The starting design is a 74-residue minibinder whose two helices lie against the helical surface of the target, a four-helix bundle copper-binding protein from Chloroflexota. All structures and binding effects here are model predictions, so experiments might show something different.

Target sequence: MSQQSSDESMLSNQMADCIQDCLNSHAVCLDTAMSLLQKGHTYADPVRILLDCSELCATNAHFLIRNSPVYGSVLQACAQVCTHCAEVCDEIGENDCANACRASATSCEQMAKLIP

Starting design: DEIEEEMIKLIKRIKKLSKELGRKYRELMRRMEEGDSDEEDEEKNRILLEEIEEIMREMRKVEKRIYELLDEIQ

Predicted structure:
Amino acid sequence: MSQQSSDESMLSNQMADCIQDCLNSHAVCLDTAMSLLQKGHTYADPVRILLDCSELCATNAHFLIRNSPVYGSVLQACAQVCTHCAEVCDEIGENDCANACRASATSCEQMAKLIP
Amino acid sequence: DEIEEEMIKLIKRIKKLSKELGRKYRELMRRMEEGDSDEEDEEKNRILLEEIEEIMREMRKVEKRIYELLDEIQ
Repeated sequence: MSQQSSDESMLSNQMADCIQDCLNSHAVCLDTAMSLLQKGHTYADPVRILLDCSELCATNAHFLIRNSPVYGSVLQACAQVCTHCAEVCDEIGENDCANACRASATSCEQMAKLIP
Repeated sequence: DEIEEEMIKLIKRIKKLSKELGRKYRELMRRMEEGDSDEEDEEKNRILLEEIEEIMREMRKVEKRIYELLDEIQ
């Protein structure tokens, strides 16, 4: 068995995981933003971060789905934005969203390590 | 109140459009993996790409409106 074949399987599995985590974070960030807006008072700063994170997570997932030759740059940005969003979610007590964002940040970082 | 309600409607639309976009990208990749290259399949792929572009244009319009409204509530 070649080492290249094993490495290709790991990248493919990690890519599928990253896509799933990022699509989940995209949805959870949007749900969280809507929930905060339902509370009536301004959560404008957290909502802006959630929308930014959601947009980047969806973009990252779509680059990976397309197997874009330039997905590596988006992975790095997505990991950083998700890390920041998780911190914002922790501050406002949105634990489910924070956990989703951390999962996506980790998945992006793991995948970035596998790119040659 | 009315601004926040409008933003919520727009965010729901973004969620729906993003989900549809992901489905379209998965369909496109499935077609590419099957390796079918006759003229009918190429036309179907072109139509699929046009649908993807239309979804992306609509999302950009909605997102721009959401951020404009968010600026108004600060």

On the binder's first helix, M7, I8 and I11 cover a hydrophobic patch formed by the target's L30, M34, L37 and L51. Binder K15 makes a salt bridge with target D31, and binder Y25 rests against target H62, I65 and R66. On the second helix, binder Y67 hydrogen-bonds to target D52, and binder D71 pairs with target R48.

True or false: K15R+Q74N makes the design a weaker binder of the target. True, it is predicted to become weaker. Binder K15 lies against target L30 while pairing with D31, and binder Q74 hydrogen-bonds to target D45. Arginine keeps the charge in a bulkier form, and asparagine shortens the amide's reach. The mutant cannot be placed reliably on the target, so the cause is unclear, and the starting design stays.

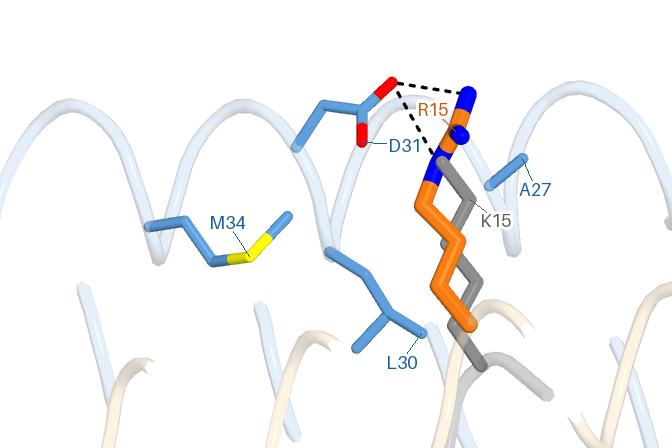
K15R beside target L30, D31 and M34, with the old side chain gray, the new one orange and the target's residues blue. These views use one predicted model apiece and draw its polar contacts as dashes; some don't hold up in repeat predictions, and the text doesn't count them.

Is the S18G+Y25F mutant a poorer binder than the best design so far? No, it is predicted to be a better one. Binder S18 gives up its hydrogen bond to target H26, and the glycine only grazes L23 and H26. Binder position 25 loses its hydrogen bond to target R66 and, as the pose shifts, settles against target A16, I19 and I65. A ring without a hydroxyl plausibly suits these nonpolar neighbors, though the smaller residue at 18 may also matter. Both changes are carried forward.

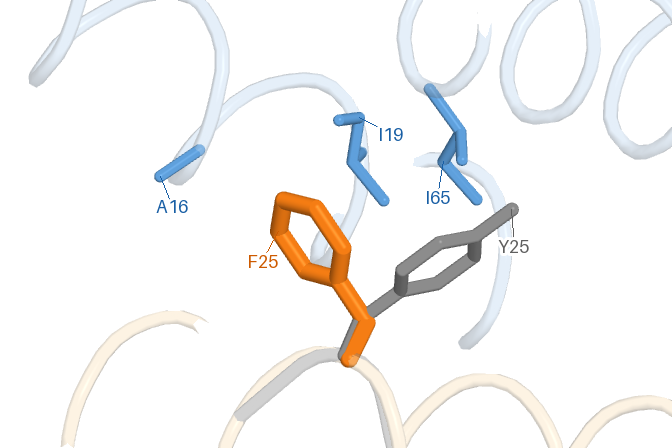
Y25F near target A16, I19 and I65, with the old binder laid onto the new pose.

In what direction, if any, would K12R+E53F move binding? In neither, as predicted binding stays about level. Arginine at binder position 12 leans on target M34 just as lysine does. At binder position 53, a salt bridge with target R66 gives way to a ring resting against that arginine, perhaps an even trade. Neither change is kept.

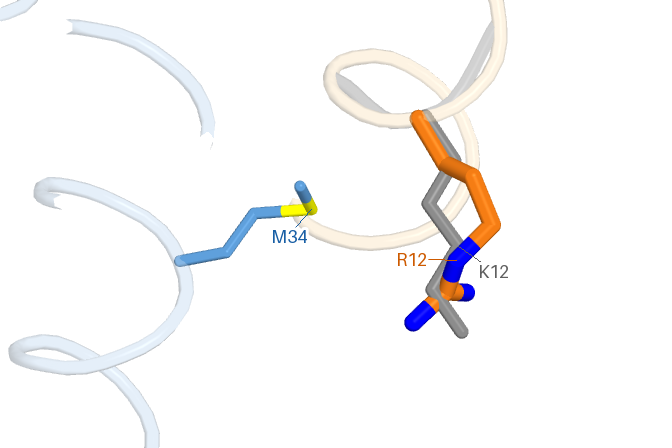
K12R next to target M34.

Would you expect K15R+R60A to destabilize the complex? Yes, the computed complex is likely less stable. Binder K15 runs along target A27, L30 and D31, whereas binder R60 only brushes target H62. That makes the arginine at 15 a suspect, but no dependable pose emerges to show it, and R60A may contribute. The best design so far is unchanged.

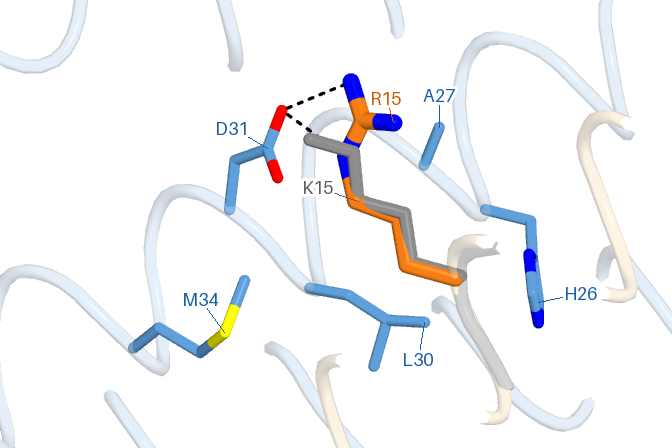
K15R among target H26, A27, L30, D31 and M34.

What is F25Q+L70I likely to do to binding? Greatly diminish it, the model predicts. Binder F25 covers target A16, I19 and I65, and binder L70 sits against target R48 and L51. The mutant's position is uncertain, but a polar amide probably replaces the ring poorly, and isoleucine may not fill leucine's space. The pair is dropped.

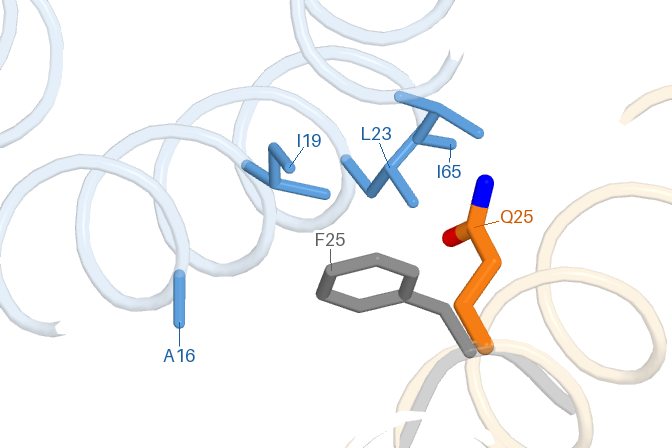
F25Q near target A16, I19, L23 and I65, with the mutant laid onto the earlier design's pose.

True or false: K12P+R26M weakens the design's hold on the target. True, the predicted hold is much weaker. Before the changes, binder K12 touches target M34 and binder R26 touches target Q20; afterward, no convincing arrangement is found. Proline lacks the backbone hydrogen a helix needs, so a disturbed first helix is a reasonable guess. Both changes are discarded.

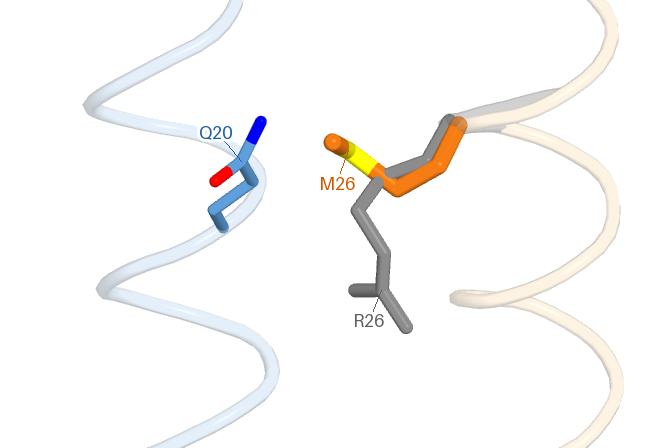
R26M beside target Q20, with the mutant laid onto the earlier design's pose.

Is R26E+R60M a poorer binder than the best design so far? No, it is modelled as roughly equivalent. Glutamate at binder position 26 keeps the contact with target Q20 and adds a hydrogen bond, while methionine at 60 merely skims target H62 and R66. Neither arginine appears essential in this design, but with no clear gain, both stay.

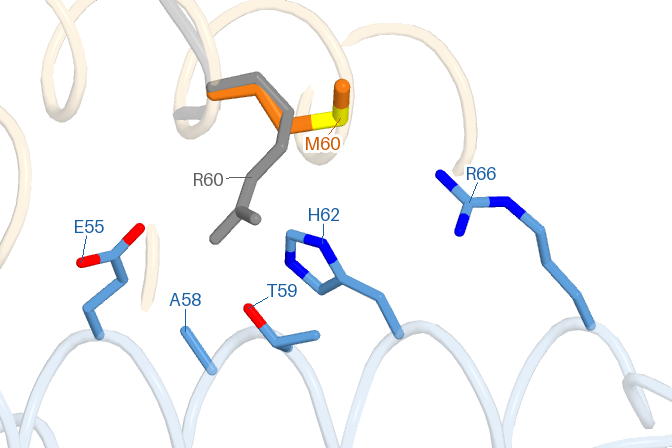
R60M near target E55, A58, T59, H62 and R66.

Which way, if any, would L21F+F25D move binding? Downward, by prediction. Binder L21 nestles against target L23 and I65, next to the patch under binder F25. The mutant has no trustworthy pose, though putting a charged aspartate on that nonpolar surface is probably costly, and the larger ring at 21 may add to the loss. The pair is set aside.

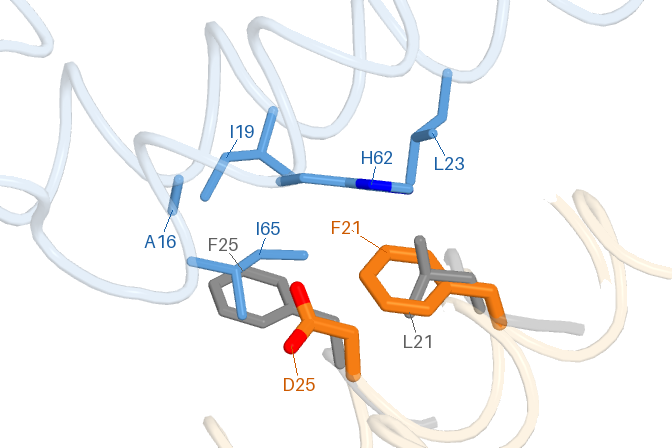
L21F+F25D near target A16, I19, L23, H62 and I65, with the mutant laid onto the earlier design's pose.

Would you expect I11L+M59Y to destabilize the complex? Yes, the modelled complex is far less stable. Binder I11 fits among target L30, M34 and L51, and binder M59 meets target H62. Leucine branches farther from the backbone than isoleucine, and tyrosine is bulkier and stiffer than methionine. Either could spoil a close fit, but the mutant's placement is too doubtful to tell, and neither is kept.

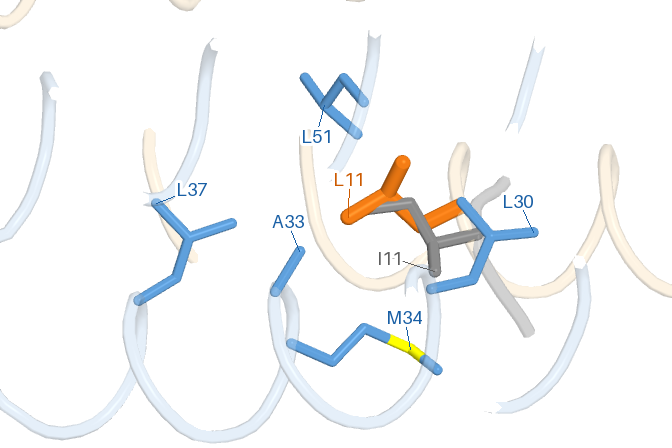
I11L among target L30, A33, M34, L37 and L51.

What is L21M+E54D+Q74N likely to do to binding? It is predicted to enhance it greatly. Binder position 21 moves from target L23 and I65 to H26 and A58, and binder M56 also gains contact with target A58. Binder positions 54 and 74 have no lasting target contact before or after. The flexible methionine reaching a new spot is therefore the likeliest explanation, although it is not tested alone. This mutant becomes the best design so far.

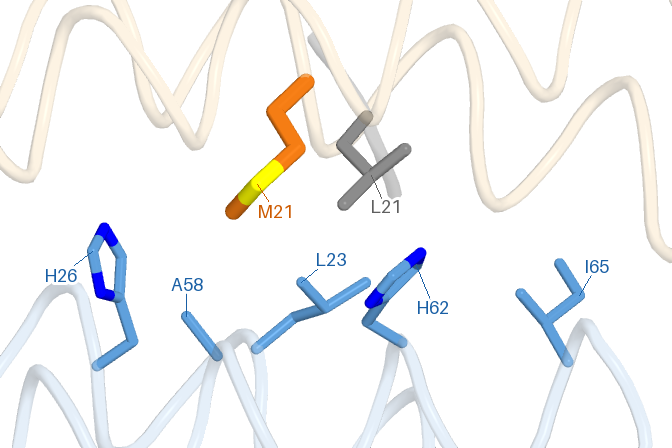
L21M near target L23, H26, A58, H62 and I65.

True or false: M56Y+Y67R makes for a weaker binder. True, predicted binding falls sharply. Tyrosine at binder position 56 keeps the contacts with target A58 and H62 and adds a hydrogen bond to T59. Arginine at 67 forms a salt bridge with target E55, but abandons the packing on L51 and the hydrogen bonds to D52's side chain and backbone. The new polar contacts probably cannot replace what Y67 supplies, though crowding at 56 is also possible. Both changes are rejected.

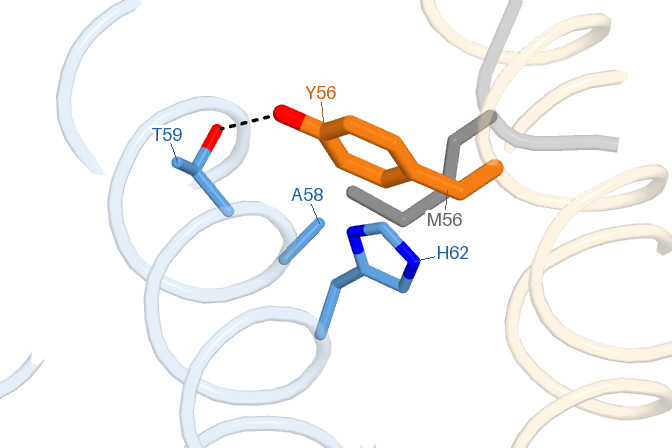
M56Y beside target A58, T59 and H62.

Is E4I+I11V a poorer binder than the best design so far? No, it is computed to bind better. Binder position 4 trades a hydrogen bond to the backbone of target H41 for packing against L37, G40 and H41, and binder D1 picks up a hydrogen bond to that histidine. Valine at 11 still meets target L30 and M34 but no longer reaches L51. Extending the hydrophobic contact toward the target's loop may be what helps, though the two changes cannot be separated. Both are carried forward.

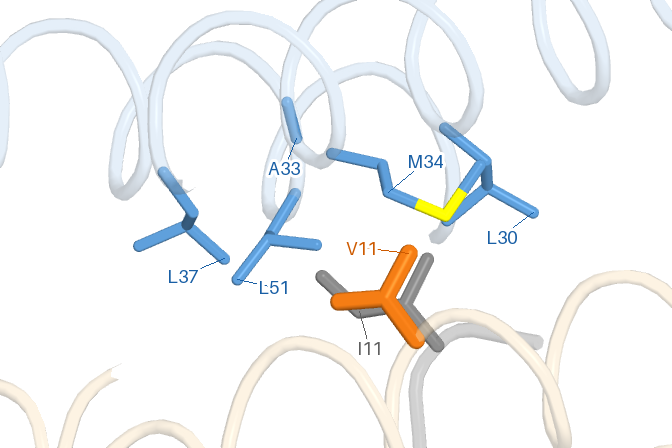
I11V among target L30, A33, M34, L37 and L51.

In what direction, if any, would M21F+M56A+I73F move binding? Steeply downward, the model predicts. Binder M21 and M56 share target A58 and touch H26 and H62 respectively, while binder I73 lies on target H41 and A44. Replacing both flexible methionines, one with a rigid ring and one with a methyl group, may undo their joint fit. No reliable pose is available to check this, and none of the changes is kept.

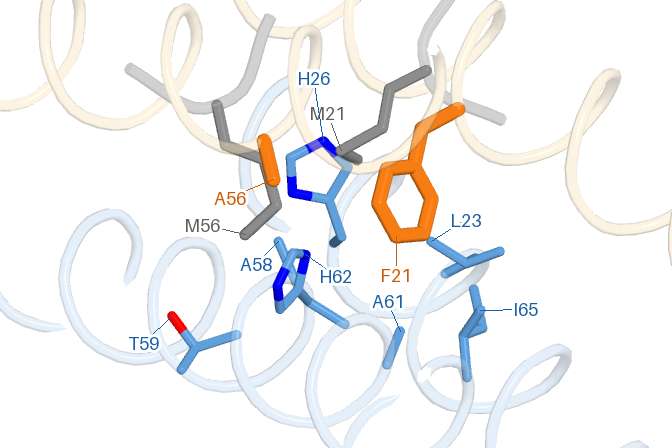
M21F+M56A near target L23, H26, A58, T59, A61, H62 and I65.

Would you expect K15R+M21F to destabilize the complex? Yes, its predicted stability drops. Arginine at binder position 15 keeps the salt bridge with target D31, but both it and binder V11 lose touch with target L30. Phenylalanine at 21 retains target H26 and A58 and adds L23. The two larger side chains may ease the first helix away from target L30, so the loss could lie in packing. The pair is not adopted.

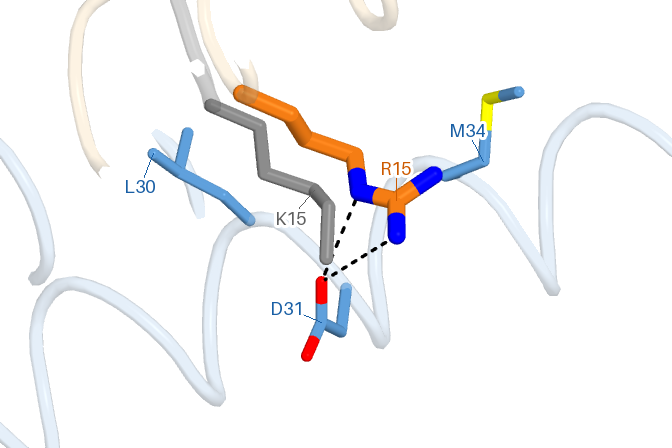
K15R beside target L30, D31 and M34.

What is K15R+M21F+G22Q likely to do to binding? Likely nothing much, as it is predicted to match the best design so far. Glutamine at binder position 22 contacts target L23, where glycine has no steady partner. The ring at 21 now lies against target L23, A61, H62 and I65, and arginine at 15 holds both target L30 and D31. Since only G22Q separates this mutant from the previous one, it appears to offset that loss, perhaps by reseating the helix. The best design so far still stands.

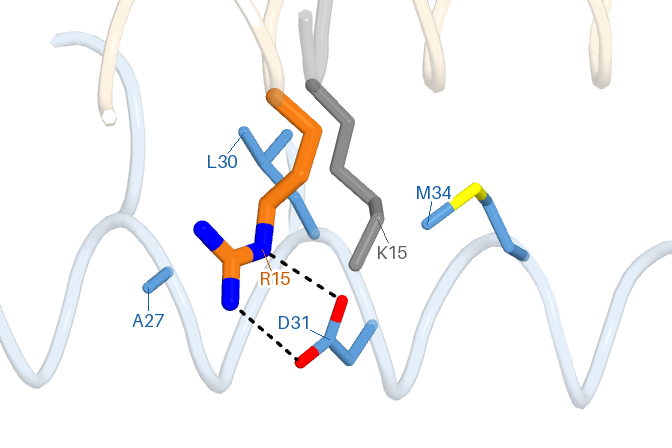
K15R next to target A27, L30 and D31.

True or false: M56A+I73F makes the design a weaker binder. True, it is expected to be weaker. Alanine at binder position 56 keeps target H62 but loses A58. Phenylalanine at 73 adds contact with target L37 and a backbone hydrogen bond to H41, yet binder D1 and I4 lose their hold on that histidine, suggesting the ring displaces them. The predicted drop is smaller than with M21F+M56A+I73F, so M21F appears harmful in that combination. These changes are also left out.

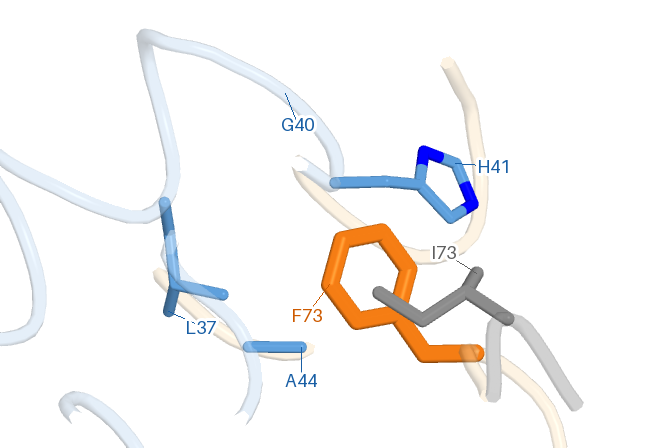
I73F near target L37, G40, H41 and A44.

The best design overall carries E4I+I11V+S18G+L21M+Y25F+E54D+Q74N. It is predicted to bind far better than the starting design, with a confidently modelled interface.

Final design: DEIIEEMIKLVKRIKKLGKEMGRKFRELMRRMEEGDSDEEDEEKNRILLEEIEDIMREMRKVEKRIYELLDEIN

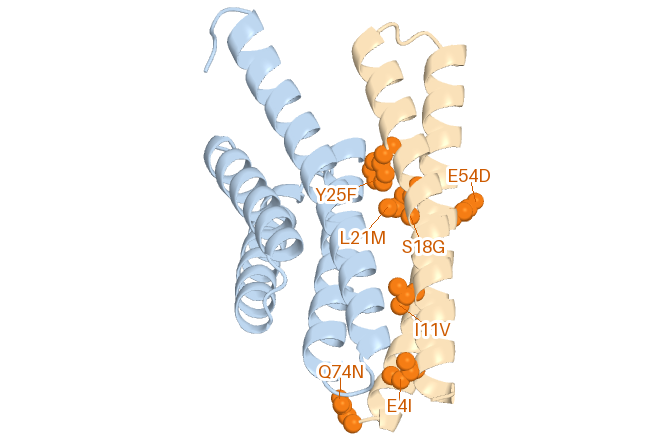
The whole final complex, with the target pale blue, the binder pale orange and the side chains that differ from the start as orange spheres.

What, then, does this target want from a binder? The predictions favor aliphatic side chains at binder positions 4, 7, 8 and 11 over the target's L30, M34 and L37. They favor methionines at binder positions 21 and 56 around target A58, and phenylalanine at 25 against target I19, L23 and I65. Among polar contacts, the preferred design keeps binder K15 on target D31, binder Y67 on target D52 and binder D71 on target R48, with binder L70 and I73 packing nearby.

The predictions argue against polar or charged residues at binder position 25, proline within the first helix, and trading away Y67 for a salt bridge. Arginine at 15 and phenylalanine at 21 at best break even, and mutants with aromatic rings at 56, 59 or 73 fare worse. Because the changes come in groups, these preferences are inferences, but together they suggest that a close hydrophobic fit matters more here than added bulk or an extra polar contact.